User: The target is a bacterial CRM domain-containing protein: MATEKKVHKYSEVLTSEQKAKLKGLAHHLKPVVQVGSQGFSETVGKEIALALEKHELIKIQLPGNSDADAKKSQEKELNDILPVHSHLVGRIGRSVILYFEKEPGDAKITLKSL

The starting minibinder is: QLSLRSLNPEAMYKAVYEEFKKEFSGSFTEKEKKKILYDVIDEVFYNLPDDYENMDPYKVYQKVQKRAEEELKKRQ

Here is the predicted structure of the unmutated complex.
Amino acid sequence: MATEKKVHKYSEVLTSEQKAKLKGLAHHLKPVVQVGSQGFSETVGKEIALALEKHELIKIQLPGNSDADAKKSQEKELNDILPVHSHLVGRIGRSVILYFEKEPGDAKITLKSL
Amino acid sequence: QLSLRSLNPEAMYKAVYEEFKKEFSGSFTEKEKKKILYDVIDEVFYNLPDDYENMDPYKVYQKVQKRAEEELKKRQ
């Protein structure tokens, strides 16, 4: 007997093409959160989560860093605090693009529409 | 046409892909070329300095173009 319903399956990993298209959409955005030397405090994490819920696709600005290991560490910390179904799309310099995948009925930006 | 005045990854992909559209076709499918080009753009953009918006976009384009050619030849 075939099932008639499908639960929406959220993406676990974005493809390179999806990332590029999302970065293109985000290109002209101004950062909505600037992360200071204190890093990812609880307050900053809440600001990011609220911005993602409201806008789905945001740009944030991290402290500058030329050390590759430190950049990776920042990104790991950021990923650890992101809401469920959120993605670190990419990084250009200090700018990081984040995307929150909402349920299809609520979403303004869907991965299918890319 | 998409502009390179501000560094847009999707515009960069389209510009670079037009150059490599007919090249390497015996070695790679279009899907493979597409993935490699997007991955190269991610790599180059990730490594741009903090003041990348002050850089000449054409120099970034040339770096993507060169890296893409190197990567395709290496994997060929």

Where do they meet?

Model: The binder's first two helices and nearby loops cover a helical stretch of the target from Ser16 to His27, strand residues Arg91 and Ile92, and helical Lys71 and Glu75. All structures and binding changes here are computed, with nothing measured experimentally.

User: What happens with arginine in place of the binder's Glu10 and asparagine in place of Leu48?

Model: Predicted affinity decreases sharply. Glu10 originally rests against the target's Lys21, and Leu48 grazes its Ile92 and Gly93. The mutant cannot be placed reliably, so repulsion between arginine and lysine is only a guess.

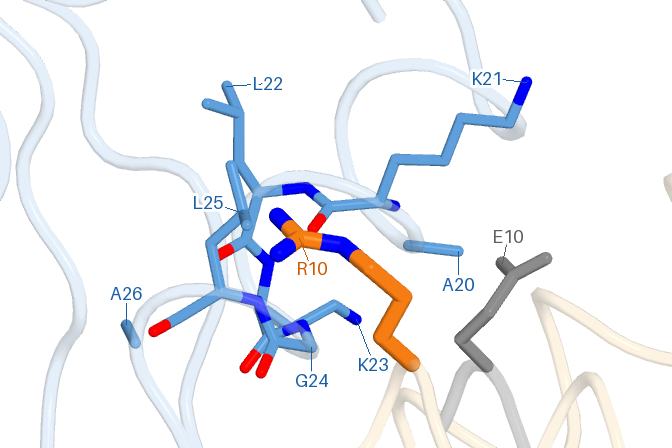
Arginine in place of Glu10, overlaid on the earlier pose, with the old side chain gray, the new orange, and target residues including Lys21 blue. The close-ups each come from a single predicted structure, whose polar contacts are dashed; the text counts only contacts that most of the models share.

User: And leucine in place of Phe45, with alanine in place of Val64?

Model: This mutant scores above the start and becomes the current lead. Leucine keeps phenylalanine's hydrophobic contact with the target's Ile92, while position 64 has no lasting contact either way. The binder's Pro9 gains target His27, and its Tyr13 packs against target Ala20 and hydrogen-bonds to Lys23. Either replacement could be responsible.

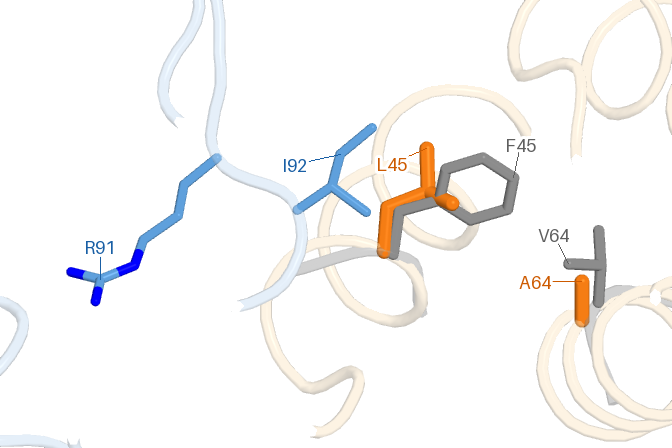
Leucine in place of Phe45 and alanine in place of Val64, with target Arg91 and Ile92.

User: Phenylalanine in place of Tyr13, and glutamate in place of Asp42?

Model: It is predicted to bind worse than the current lead. Phenylalanine lacks the hydroxyl for bonding to the target's Lys23 and loses the packing too. The longer glutamate trades a salt bridge with target Lys23 for one with Lys19, plus a hydrogen bond to Ser16.

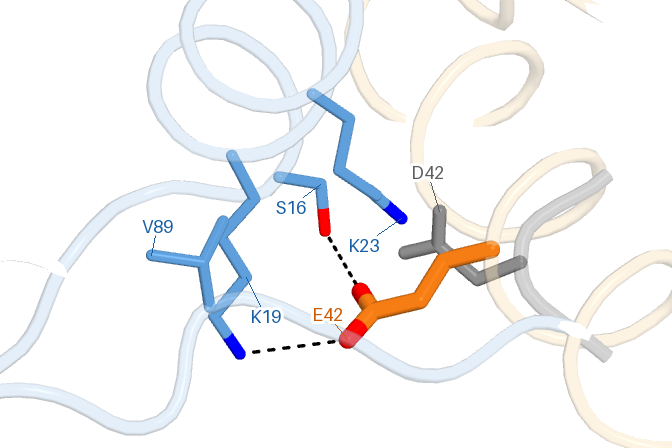
Glutamate in place of Asp42, with target Ser16, Lys19 and Lys23.

User: What if phenylalanine in place of Tyr13 comes with glycine in place of Asp42?

Model: Predicted affinity decreases. Position 13 again lets go of the target's Ala20 and Lys23, and glycine cannot form a salt bridge, so that lysine loses two polar partners.

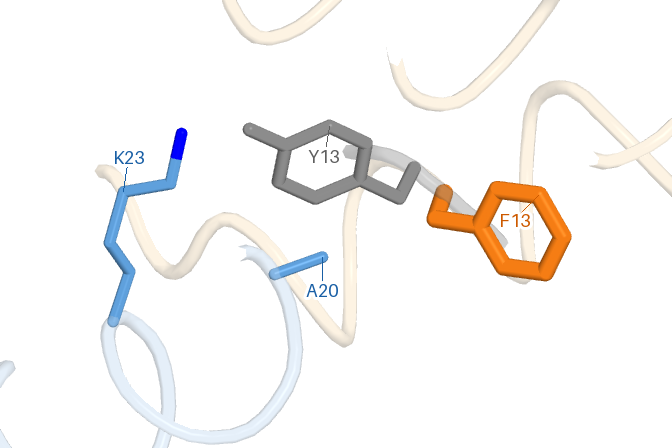
Phenylalanine in place of Tyr13, with target Ala20 and Lys23.

User: Phenylalanine in place of both Tyr38 and Asp50?

Model: That scores far below the current lead. Tyr38 lies across the target's Ser16, Glu17 and Ala20, and Asp50 against its Arg94. These largely polar partners may prefer polar groups, but the mutant yields no dependable complex to inspect.

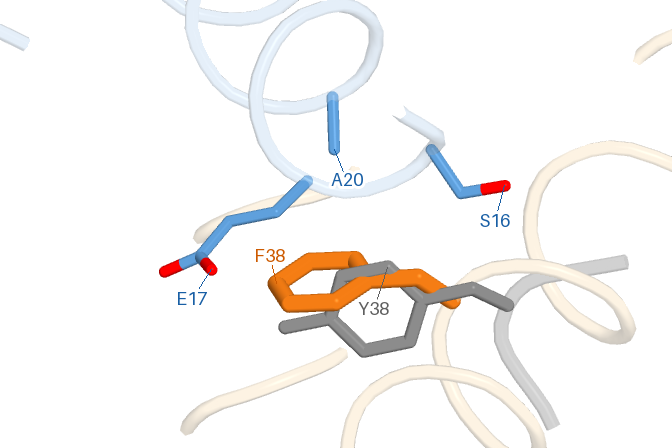
Phenylalanine in place of Tyr38, with target Ser16, Glu17 and Ala20.

User: How about leucine in place of Pro9 and arginine in place of Pro49?

Model: Predicted affinity decreases steeply. Pro9 nestles against the target's Lys23 and His27, while Pro49 skims its Gly93. Losing two rigid prolines might loosen the backbone, though the mutant's placement is uncertain.

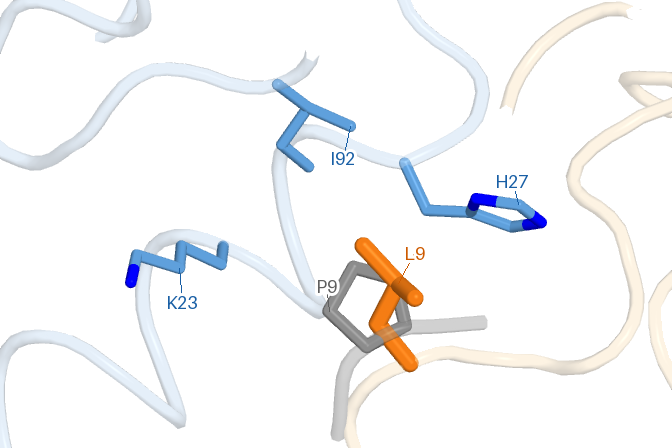
Leucine in place of Pro9, overlaid on the earlier pose, with target Lys23, His27 and Ile92.

User: Tryptophan in place of Tyr13, and aspartate in place of Leu45?

Model: The mutant is predicted to bind much worse. Tryptophan keeps none of tyrosine's contacts. Aspartate gains a salt bridge to the target's Lys23 but sets a charge against its hydrophobic Ile92, probably a poor match.

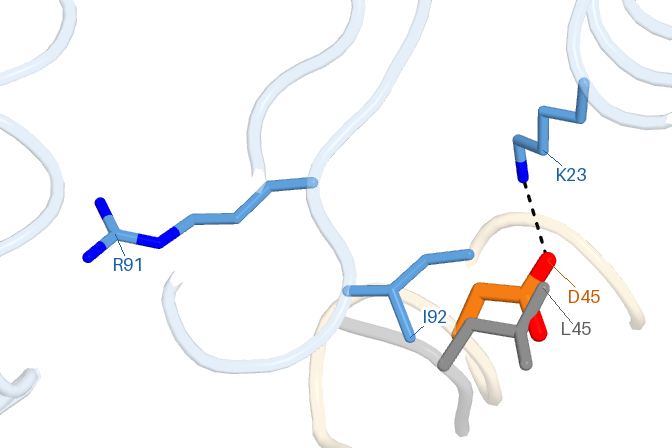
Aspartate in place of Leu45, with target Lys23, Arg91 and Ile92.

User: Glycine in place of Glu10, with serine in place of Pro49?

Model: It scores far below the current lead. Glycine gives up the packing on the target's Lys21 and may destabilize the first helix. Serine, like proline, only brushes the target near Gly93.

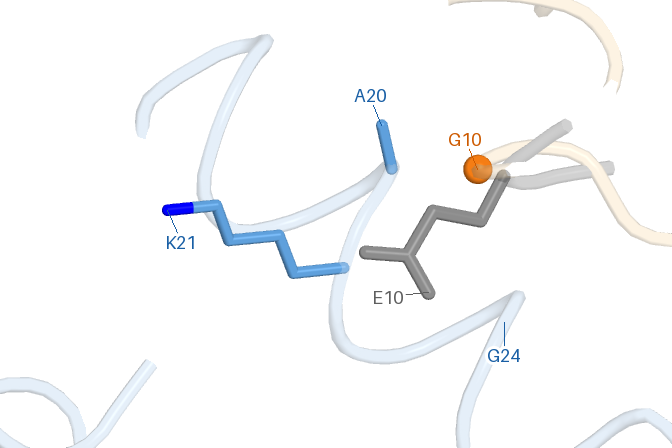
Glycine in place of Glu10, with target Ala20, Lys21 and Gly24.

User: What about serine in place of Lys35 and aspartate in place of Asn47?

Model: Predicted affinity decreases. Before and after, these positions scarcely reach the target's Ser16 and Lys71, respectively. The binder's Tyr13 stops packing against target Lys23, but the contacts offer no clear cause.

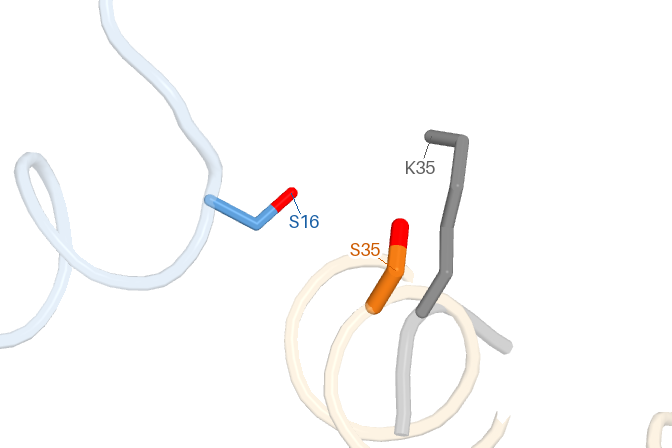
Serine in place of Lys35, with target Ser16.

User: Tyrosine in place of Lys34, and tryptophan in place of Leu45?

Model: This pair is predicted to bind much worse. Tyrosine forfeits the salt bridge to the target's Glu17. Tryptophan still meets target Ile92, but its bulk may disturb the fit, since the binder's Tyr13 and Tyr38 both lose some packing.

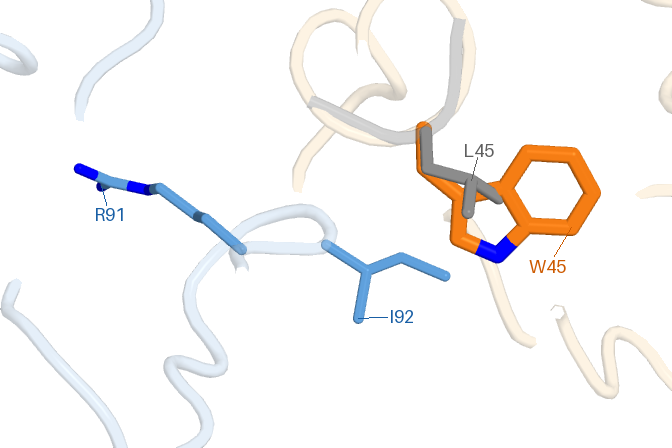
Tryptophan in place of Leu45, with target Arg91 and Ile92.

User: Glutamate in place of Asp39, and lysine in place of Leu45?

Model: Predicted affinity decreases greatly. In the current lead, Asp39 lightly touches the target's Ser16 and Leu45 covers its Ile92. No trustworthy arrangement emerges for the mutant, but lysine plausibly suits neither that hydrophobic spot nor its basic surroundings.

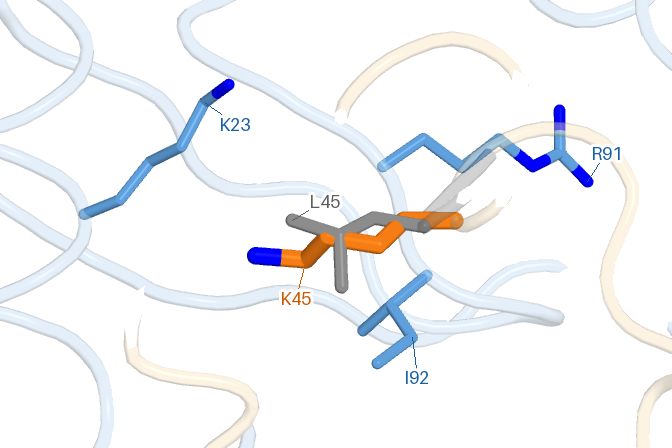
Lysine in place of Leu45, with target Lys23, Arg91 and Ile92.

User: And glutamate in place of Lys34, with alanine in place of Leu48?

Model: The mutant scores far below the current lead. Reversing the charge could turn the salt bridge with the target's Glu17 into repulsion, while alanine shortens a side chain that grazes its Ile92. This remains inference, as the binding geometry is unresolved.

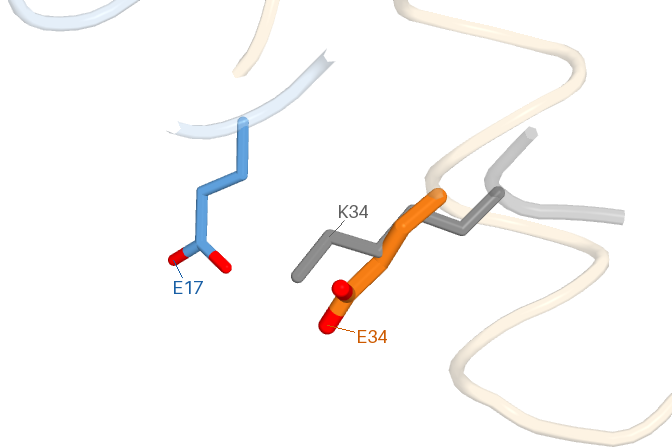
Glutamate in place of Lys34, with target Glu17.

User: Aspartate in place of Tyr46, and serine in place of Asp50?

Model: It is predicted to bind worse. Tyr46 packs against the target's Lys71, Glu75 and Arg91 and hydrogen-bonds to Glu75. Aspartate pairs with that arginine but brings a like charge near the glutamate, which may offset the gain. Serine loses the contact with target Arg94.

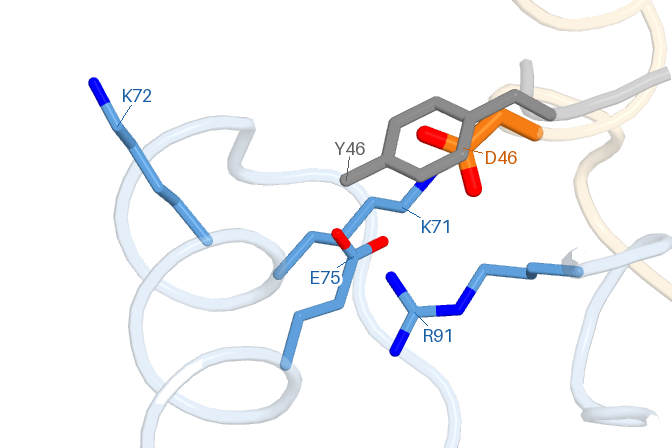
Aspartate in place of Tyr46, with target Lys71, Glu75 and Arg91.

User: Histidine in place of Tyr13, with glutamate in place of Asp42?

Model: Predicted affinity decreases. Histidine does not hold the target's Ala20 or Lys23, and glutamate again bridges to its Lys19 instead of Lys23. As in both earlier Asp42 mutants, the salt bridge from binder Lys34 to target Glu17 also disappears.

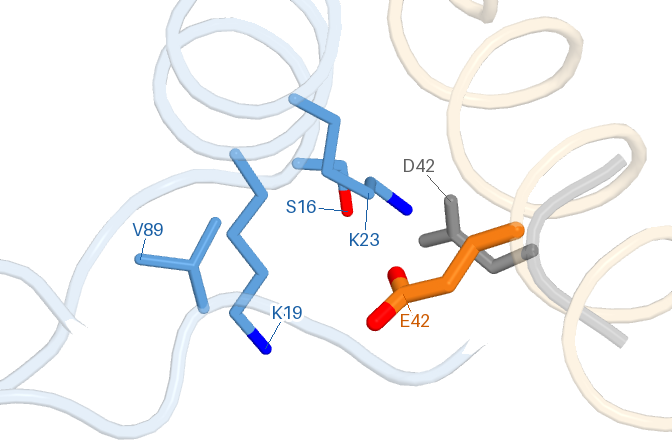
Glutamate in place of Asp42, with target Ser16, Lys19 and Lys23.

User: Valine in place of Leu37, and tryptophan in place of Tyr46?

Model: Predicted affinity increases, making this the current lead. Tryptophan gives up the hydrogen bond to the target's Glu75 but reaches its Leu88 and Gly90 and bonds backbone to backbone with Arg91. The binder's Asp50 gains a hydrogen bond to the backbone of target Asn65. Position 37 stays off the interface, though it could contribute indirectly.

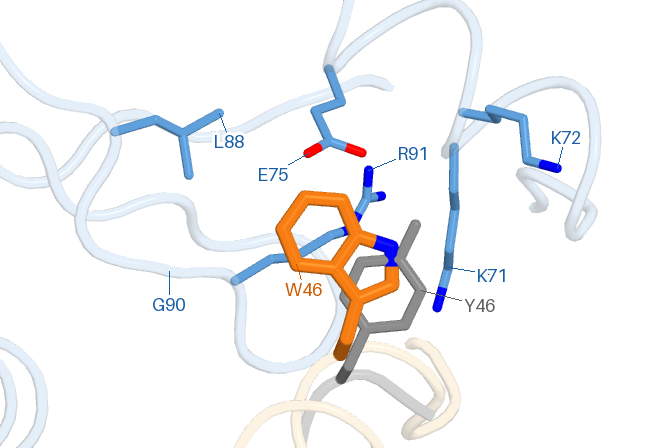
Tryptophan in place of Tyr46, with target Glu75, Leu88, Gly90 and Arg91.

User: What about glycine in place of Leu7 and tyrosine in place of Glu10?

Model: This mutant is predicted to bind better and takes over as the current lead. Tyrosine lies on the target's Ala20 and Lys21 as glutamate does, perhaps offering a broader surface. Position 7 still only skims target His27, but glycine's flexibility may help the loop settle: binder Ser6 and Asn8 gain hydrogen bonds to target His27 and Gly24, respectively. Meanwhile, the binder's Trp46 loses target Leu88 and Gly90.

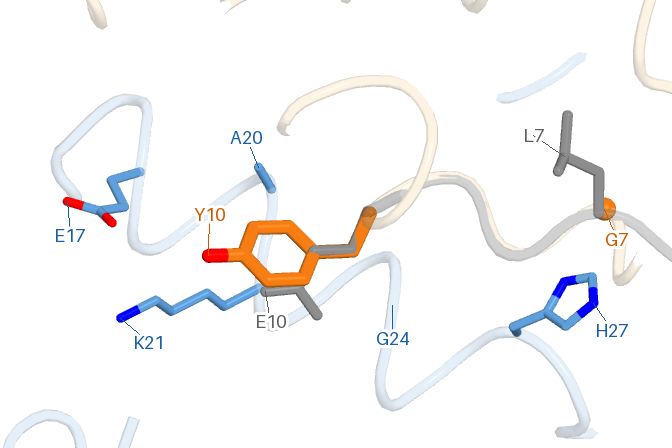
Tyrosine in place of Glu10 and glycine in place of Leu7, with target Ala20, Lys21 and His27.

User: Glutamate in place of Arg5, and tyrosine in place of Trp46?

Model: Predicted affinity is essentially unchanged, so the current lead stays. Neither residue at position 5 engages the target. Tyrosine keeps the packing on target Lys71, Glu75 and Arg91, exchanging the backbone bond with Arg91 for a hydrogen bond to Glu75. Either ring seems to serve here.

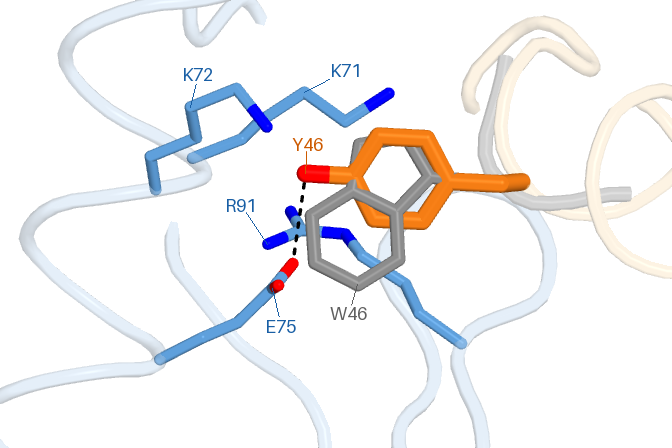
Tyrosine in place of Trp46, with target Lys71, Glu75 and Arg91.

User: Which design is best overall?

Model: The one carrying Gly7, Tyr10, Val37, Leu45, Trp46 and Ala64 is predicted to bind far better than the start, with a confidently modelled interface. Its sequence is: QLSLRSGNPYAMYKAVYEEFKKEFSGSFTEKEKKKIVYDVIDEVLWNLPDDYENMDPYKVYQKAQKRAEEELKKRQ

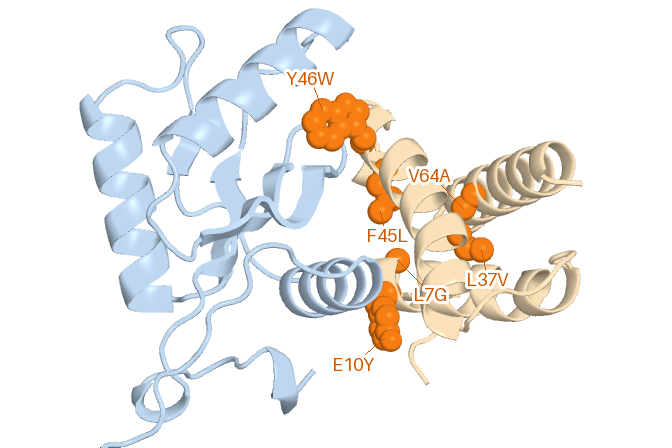
The final complex, with the target pale blue, the binder pale orange, and side chains that differ from the start as orange spheres.

User: What does this target want from a binder?

Model: The replacements come in pairs, so individual preferences are inferred. Along the target's Ser16 to His27 stretch, the predictions favor a binder with flexible Gly7, rigid Pro9, and tyrosines at 10, 13 and 38. They also favor complementary charges: binder Lys34 for target Glu17, and binder Asp42 for target Lys19 and Lys23.

Near the strand, they favor a medium-sized hydrophobic residue at 45 against target Ile92, tryptophan or tyrosine at 46 among target Lys71, Glu75 and Arg91, and aspartate at 50 beside target Asn65 and Arg94.

They disfavor mutants with a charge or tryptophan at binder position 45, aspartate at 46, other rings at 13, arginine or glycine at 10, or no positive charge at 34. Every mutant that replaces the binder's Leu48 or Pro49 also scores far lower, so that loop deserves caution despite its light contact.